Side-chain swaps in a minibinder against a PIN family toxin

The target is the PIN family toxin component of a toxin-antitoxin system from Coriobacteriia.

Target sequence: MKTRRFLIDINVVLDLILARAPFDVEALKIFSLAEAKEVDLFLSSDAISTIAYLVEKNRNKQTARQTLAILLDYVSLAPLDEEHVMKALALDFSDIEDSLAAAVADSADVEAIITRNTKDFKNSPVPAITPGEFMSGWDCGIRGA

Starting binder sequence: MEELRKILKEAAEEYKKETKEEGEMKKIQLMFYLLMNEGEKFEKGDFEENLKLLKEVVKEVLK

Folding the sequences together gives this model.
Amino acid sequence: MKTRRFLIDINVVLDLILARAPFDVEALKIFSLAEAKEVDLFLSSDAISTIAYLVEKNRNKQTARQTLAILLDYVSLAPLDEEHVMKALALDFSDIEDSLAAAVADSADVEAIITRNTKDFKNSPVPAITPGEFMSGWDCGIRGA
Amino acid sequence: MEELRKILKEAAEEYKKETKEEGEMKKIQLMFYLLMNEGEKFEKGDFEENLKLLKEVVKEVLK
């Protein structure tokens, strides 16, 4: 059976890493599925530098380094190249970083983007669902088996 | 290294008493807790050795 594939928005990753209640629990459930190999989670490769910056600002450089290494136990990076950037710039998004995630998701053969703010992705070529919508579909027997 | 292991184990055991999660969720939660709250302890060690130690401590505490 082929594992189902999703791109995860940077803010959901930060909810987990920084324990941002009440959103951290759903992020934790999603990551536990990835650890169990029940789902393949992808993160746009440009998100790495943003996560590093935010963790370094919030804590320190060594914490950021170790956090990034541990994060990669749970997510795979989806590559971002010039074609993805040009696609992203052509999308009608208010936030360029979100358009990059959408363009990367389009190329990464994922089913959806998991994000708390699906309205920011209304013009995405790949559908966006909330962590709650993802988990509700999972709990109702929409598992990859 | 043994000093760092002891520090991490003590922090992990204390946090473990406070969390209500179980299984893989508890493991993940504990991992990021140690990263965010004990991260400065890694300033002087080798990156790969510190990473290995962190994973070992989490595994040991949850055995």
């Amino acid at each position: 059976m082929k594992t189902r594939r999703f791109l995860i928005d940077i803010n959901v990753v930060l909810d987990l890493i920084l324990a941002r209640a009440p959103f951290d629990v759903e992020a934790l459930k999603i990551f536990s599925l990835a650890e169990a190999k029940e789902v393949d989670l992808f993160l746009s490769s440009d998100a790495i530098s943003t996560i590093a910056y935010l963790v370094e600002k919030n804590r320190n450089k060594q914490t950021a380094r170790q956090t990034l290494a541990i994060l990669l136990d749970y997510v795979s990076l989806a590559p971002l190249d010039e074609e993805h950037v040009m696609k992203a710039l052509a999308l009608d998004f208010s936030d360029i970083e979100d358009s990059l995630a959408a363009a990367v998701a389009d190329s990464a053969d994922v089913e959806a983007i998991i994000t708390r703010n699906t309205k920011d992705f209304k013009n995405s070529p790949v559908p966006a669902i909330t962590p709650g919508e993802f988990m509700s579909g999972w709990d109702c027997g929409i598992r990859g088996a | 290294m043994e000093e760092l292991r002891k520090i991490l184990k003590e922090a992990a055991e204390e946090y473990k008493k406070e969390t209500k999660e179980e299984g893989e969720m508890k493991k993940i939660q504990l991992m990021f807790y140690l990263l965010m709250n004990e991260g400065e302890k890694f300033e002087k060690g080798d990156f790969e050795e510190n990473l290995k130690l962190l994973k070992e401590v989490v595994k040991e505490v949850l055995k």

Every structure and effect described here comes from a computational model of the interface, not from measurement.

1. E24K+L35G is predicted to diminish binding relative to the starting binder, which remains the baseline. Leu35, in the binder's second helix, lies against target Gln66, Thr67 and Ile70, whereas glycine hardly reaches the surface. Binder loop residue 24 has little contact to lose. Lost packing and glycine's poor helix propensity are the likelier causes, although the swaps are not separated.

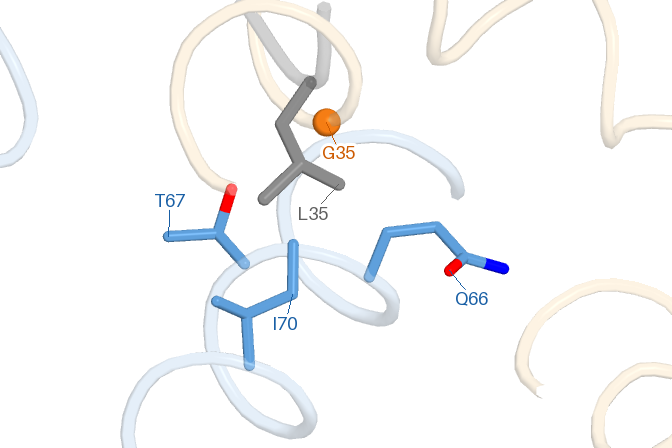
L35G beside target Gln66, Thr67 and Ile70, with the old side chain gray, the new one orange and target residues blue. The close-ups each come from a single predicted structure, whose polar contacts are dashed; only those that persist from model to model count as bonds in the text.

2. I28E+L51Q leaves predicted affinity about the same. In the binder's second helix, Glu28 gives up isoleucine's contact with target Leu16 and hydrogen-bonds to target Ser32, but sits near the like charge of target Glu35. In its third helix, Gln51 adds hydrogen bonds to target Gln66. Polar gains may offset the costs, and neither swap is kept.

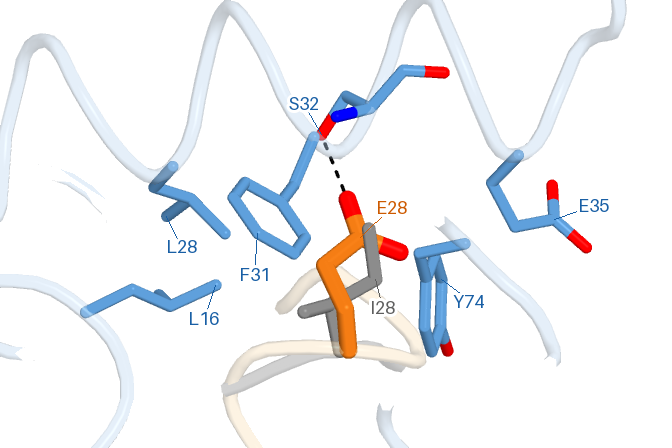
I28E among target Leu16, Leu28, Phe31, Ser32, Glu35 and Tyr74.

3. E43M+K55R is predicted to be harmless, without displacing the baseline. Binder residue 43 still rests against target Gln62. In the third helix, Arg55 preserves lysine's contact with target Ile70 and its salt bridge to target Asp73, as expected of another long, positive side chain.

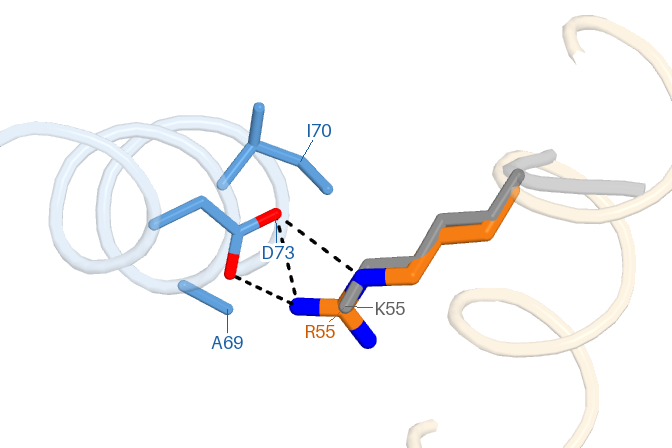
K55R near target Ala69, Ile70 and Asp73.

4. The E21R+M31I design ranks about level with the baseline and is set aside. Residue 21, in the binder's first helix, loses its contact with target Leu28, while Ile31 in the second helix meets target Ile70 as methionine does. The first contact appears dispensable, and either hydrophobic side chain can supply the second.

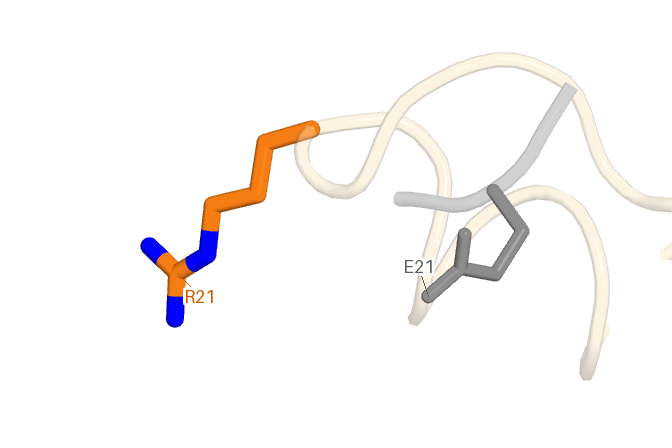
E21R, with the old binder laid onto the new pose and no target residue close enough to draw.

5. E38Q has essentially no predicted effect and is not retained. Neither glutamate nor glutamine makes a lasting target contact from this second-helix position, which probably explains why removing the charge matters little.

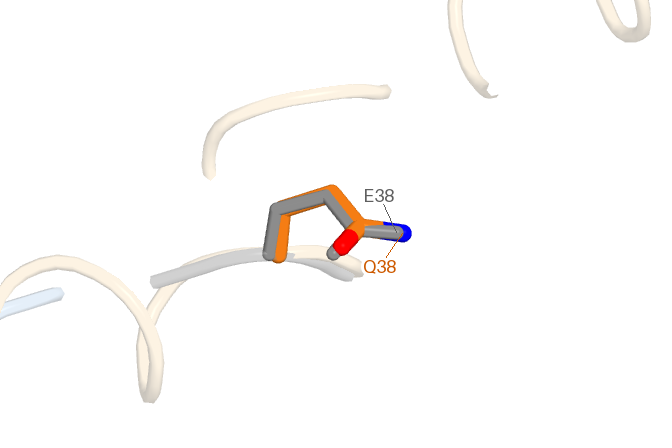
E38Q, with no target residue near enough to show.

6. With E21R+E40L, predicted affinity is again little changed, and the baseline stands. Binder Arg21 makes no stable contact, and residue 40 in the second helix only grazes target Asn60 and Thr63, before and after. A hydrophobic side chain presumably gains little where it cannot be buried.

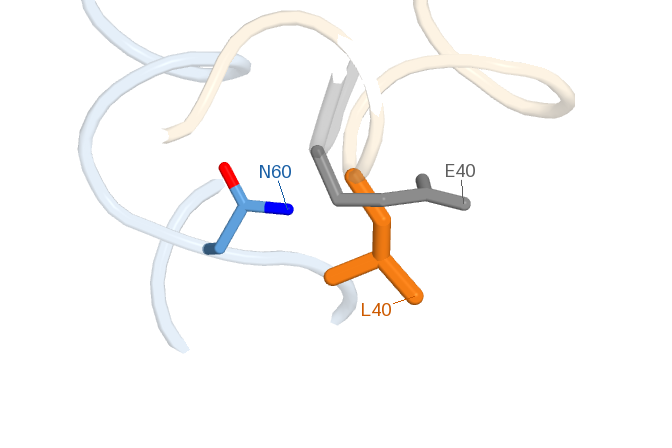
E40L next to target Asn60.

7. The predicted effect of M25A+M36R is neutral, so neither swap is carried forward. Met36, in the binder's second helix, touches target Ile17, Val55, Arg59, Thr63 and Thr67. Arginine instead lies along target Ile17, Leu18 and Ala19, retaining a backbone hydrogen bond with target Arg59. In the binder loop, Ala25 loses target Lys29 but gains a backbone hydrogen bond with target Ser32. These exchanges may balance.

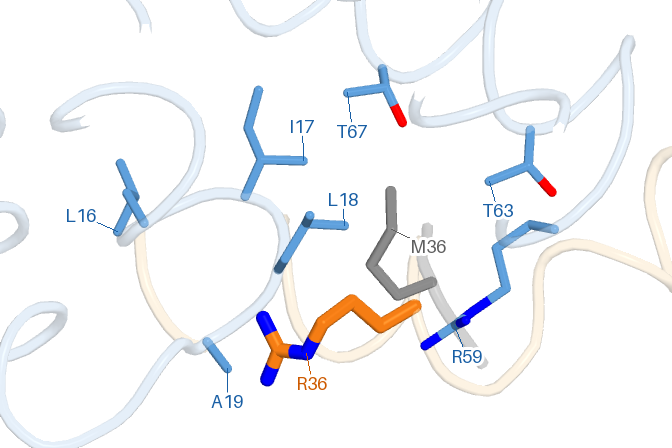
M36R amid target Ile17, Leu18, Ala19, Arg59, Thr63 and Thr67.

8. F32L is predicted to boost binding and becomes the baseline. In the second helix, Phe32 contacts target Leu16, Ile17, Ile70 and Tyr74, while leucine keeps only the first two. Nearby, binder Lys26 now meets target Ser32, and binder Lys27 and Ile28 gain backbone hydrogen bonds with target Glu35, as binder Glu21 and Met25 release target Leu28. The smaller hydrophobic residue may let the start of the helix settle more favorably.

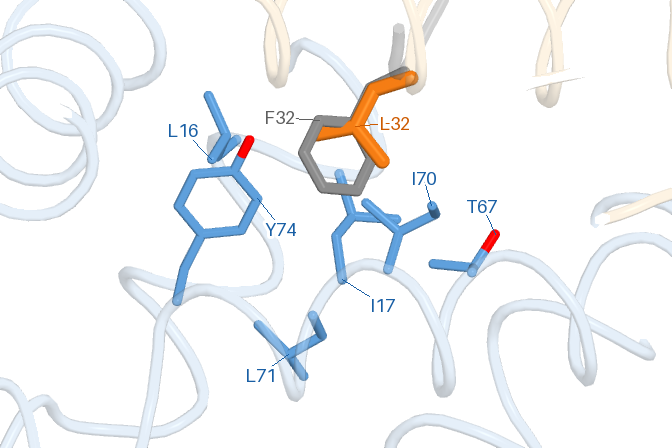
F32L with target Leu16, Ile17, Thr67, Ile70, Leu71 and Tyr74.

9. I28R+M36E ranks far lower than the new baseline and is discarded. Binder Ile28 normally lies against target Leu16, Phe31 and Tyr74, and binder Met36 against target Ile17, Arg59, Thr63 and Thr67. The variant cannot be placed reliably, so its contacts are unknown. Charging both packing sites at once may be too costly, although each has accepted a different charged residue in an earlier design.

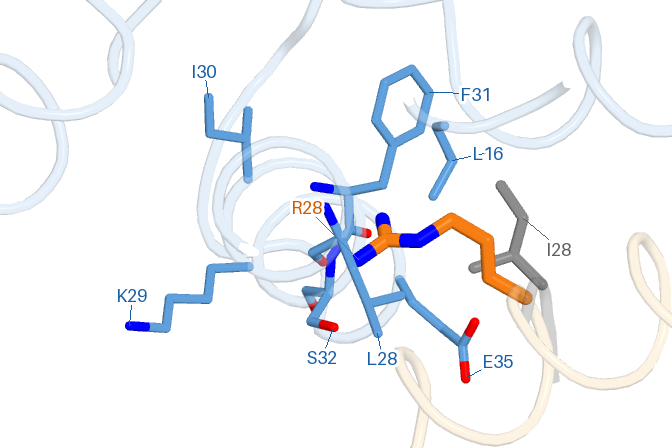
I28R, with the variant laid onto the earlier design's pose, near target Leu16, Leu28, Phe31, Ser32 and Glu35.

10. M36R+L54F is predicted to be very harmful and is also dropped. Binder Arg36 now rests only on target Ala19, and binder Leu32 loses target Ile17. In the third helix, Phe54 touches target Ile70 as leucine does. Since Arg36 is tolerated in design 7, the damage could reflect the bulk of Phe54, a poorer fit of arginine alongside Leu32, or both.

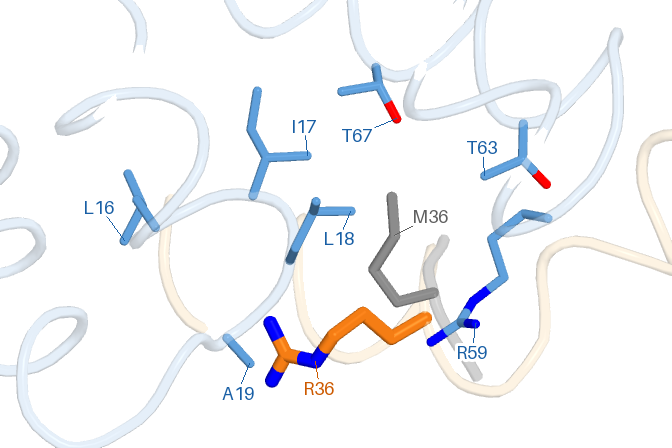
M36R with target Leu16, Ile17, Ala19, Arg59, Thr63 and Thr67.

11. Predicted affinity is higher with G39A+L53V, and both swaps enter the baseline. Gly39, in the binder's second helix, scarcely reaches the target. Alanine nestles against target Arg59 and Thr63 and makes backbone hydrogen bonds with target Asn60 and Thr63. Residue 53, in the third helix, has no consistent target contact in either form. A helix-favoring methyl group filling a small gap is the plausible explanation, though alanine is not tested alone.

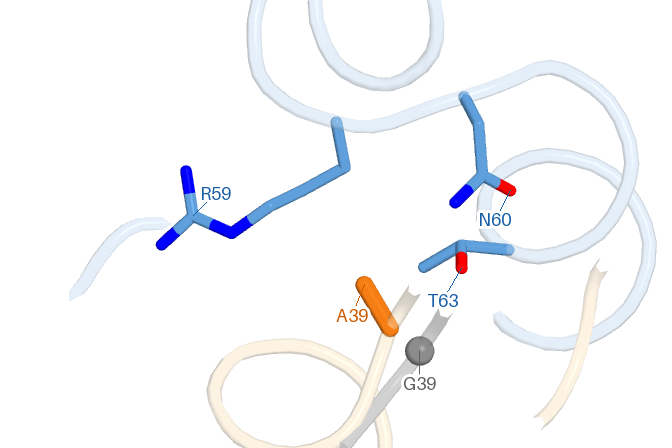
G39A beside target Arg59, Asn60 and Thr63.

12. L32W has a negative predicted effect, so leucine stays. Tryptophan keeps target Leu16 and Ile17 and adds target Thr67, Ile70 and Leu71, but binder Lys26 and Lys27 lose their hold on target Ser32 and Glu35. Together with design 8, this suggests that an aromatic ring here makes extra local contacts at the expense of the neighboring fit.

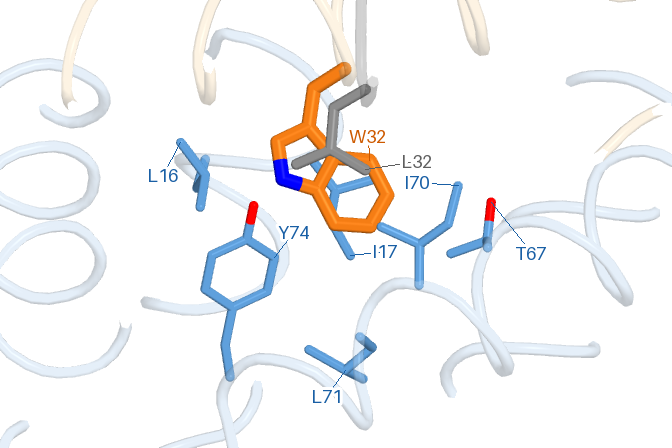
L32W among target Leu16, Ile17, Thr67, Ile70, Leu71 and Tyr74.

13. A39K+F42S is predicted to diminish binding sharply and is rejected. Binder Lys39 merely skims target Arg59, Asn60 and Thr63, where alanine fits closely. One helical turn along, Ser42 loses phenylalanine's packing against target Gln66. Lysine may be too long and unwelcome near a positive arginine, and serine too short, but their shares of the loss are unresolved.

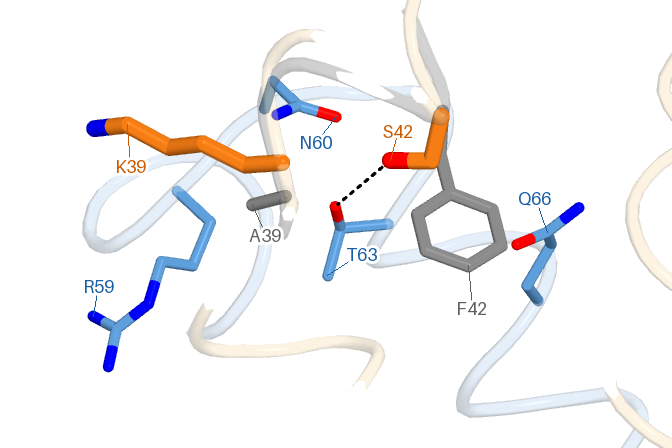
A39K+F42S near target Arg59, Asn60, Thr63 and Gln66.

14. F42W ranks lower, leaving the baseline intact. The larger ring lies against target Gln62 and Thr63 instead of target Gln66. Both replacements tried for binder Phe42 thus lose the same contact, suggesting that phenylalanine's size and shape suit this site.

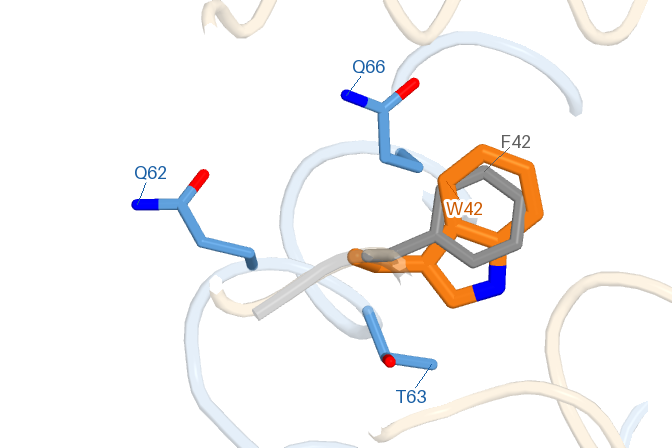
F42W alongside target Gln62, Thr63 and Gln66.

15. E43D+F47L makes no appreciable difference to predicted binding and is not adopted. The shorter binder Asp43 only brushes target Asn60. In the third helix, Leu47 keeps target Arg65 and Gln66 but loses target Ala69 and a backbone hydrogen bond. New hydrogen bonds from binder Gly45 and Asn50, to target Gln62 and Gln66 respectively, may compensate.

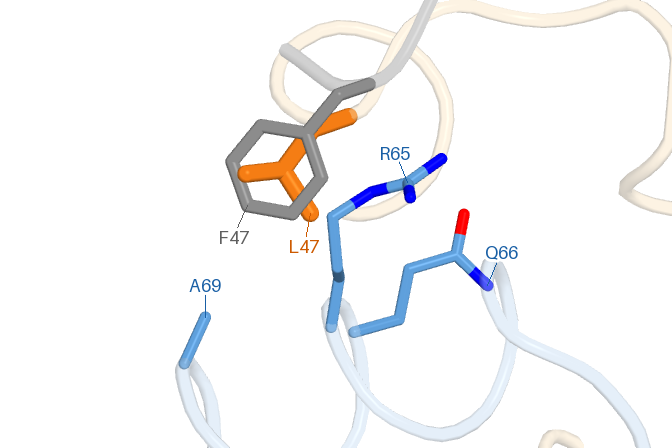
F47L beside target Arg65, Gln66 and Ala69.

16. Q29R+M31F is predicted to be helpful, and both second-helix swaps are kept. Binder Arg29 contacts target Leu28, as glutamine does, while binder Phe31 retains target Ile70 and loses methionine's contact with target Tyr74. These contacts do not explain the gain, and neither swap can be credited alone.

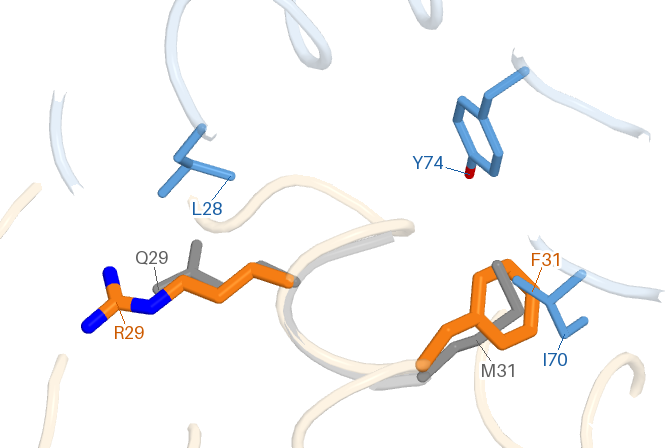
Q29R+M31F with target Leu28, Ile70 and Tyr74.

The best design overall is design 16, which carries Q29R+M31F+F32L+G39A+L53V. It ranks far higher than the starting binder, and its interface is predicted with confidence.

Final binder sequence: MEELRKILKEAAEEYKKETKEEGEMKKIRLFLYLLMNEAEKFEKGDFEENLKVLKEVVKEVLK

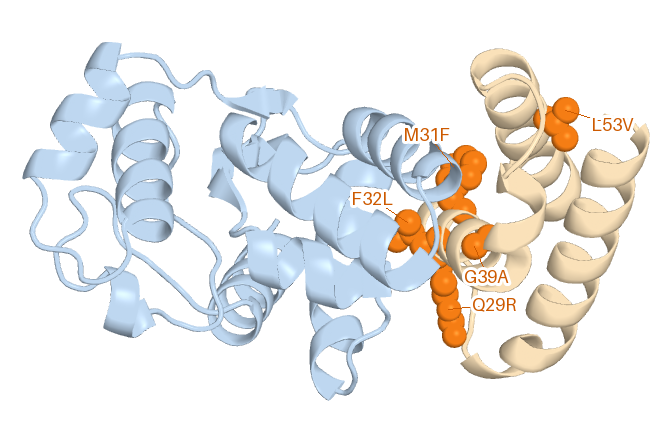
The whole final complex, with the target pale blue, the binder pale orange and side chains that differ from the start as orange spheres.

Against this target, the predictions favor a second helix with closely fitting, mostly hydrophobic contact residues. Binder position 32 does best with leucine against target Leu16 and Ile17, position 39 with alanine against target Arg59 and Thr63, and position 42 with phenylalanine against target Gln66. Binder Ile28, Leu35 and Met36 extend this face, while residues 27 and 28 form backbone hydrogen bonds with target Glu35. Binder Arg29 and Phe31 are favored as a pair. The third helix covers target Ile70 with Leu51 and Leu54, and offers target Asp73 a positive side chain, lysine or arginine, at position 55.

The predictions disfavor aromatic residues at binder position 32 and tryptophan at 42. Less certainly, because the evidence comes from paired swaps, they argue against glycine at 35, lysine at 39 with serine at 42, simultaneous charges at 28 and 36, and arginine at 36 with phenylalanine at 54.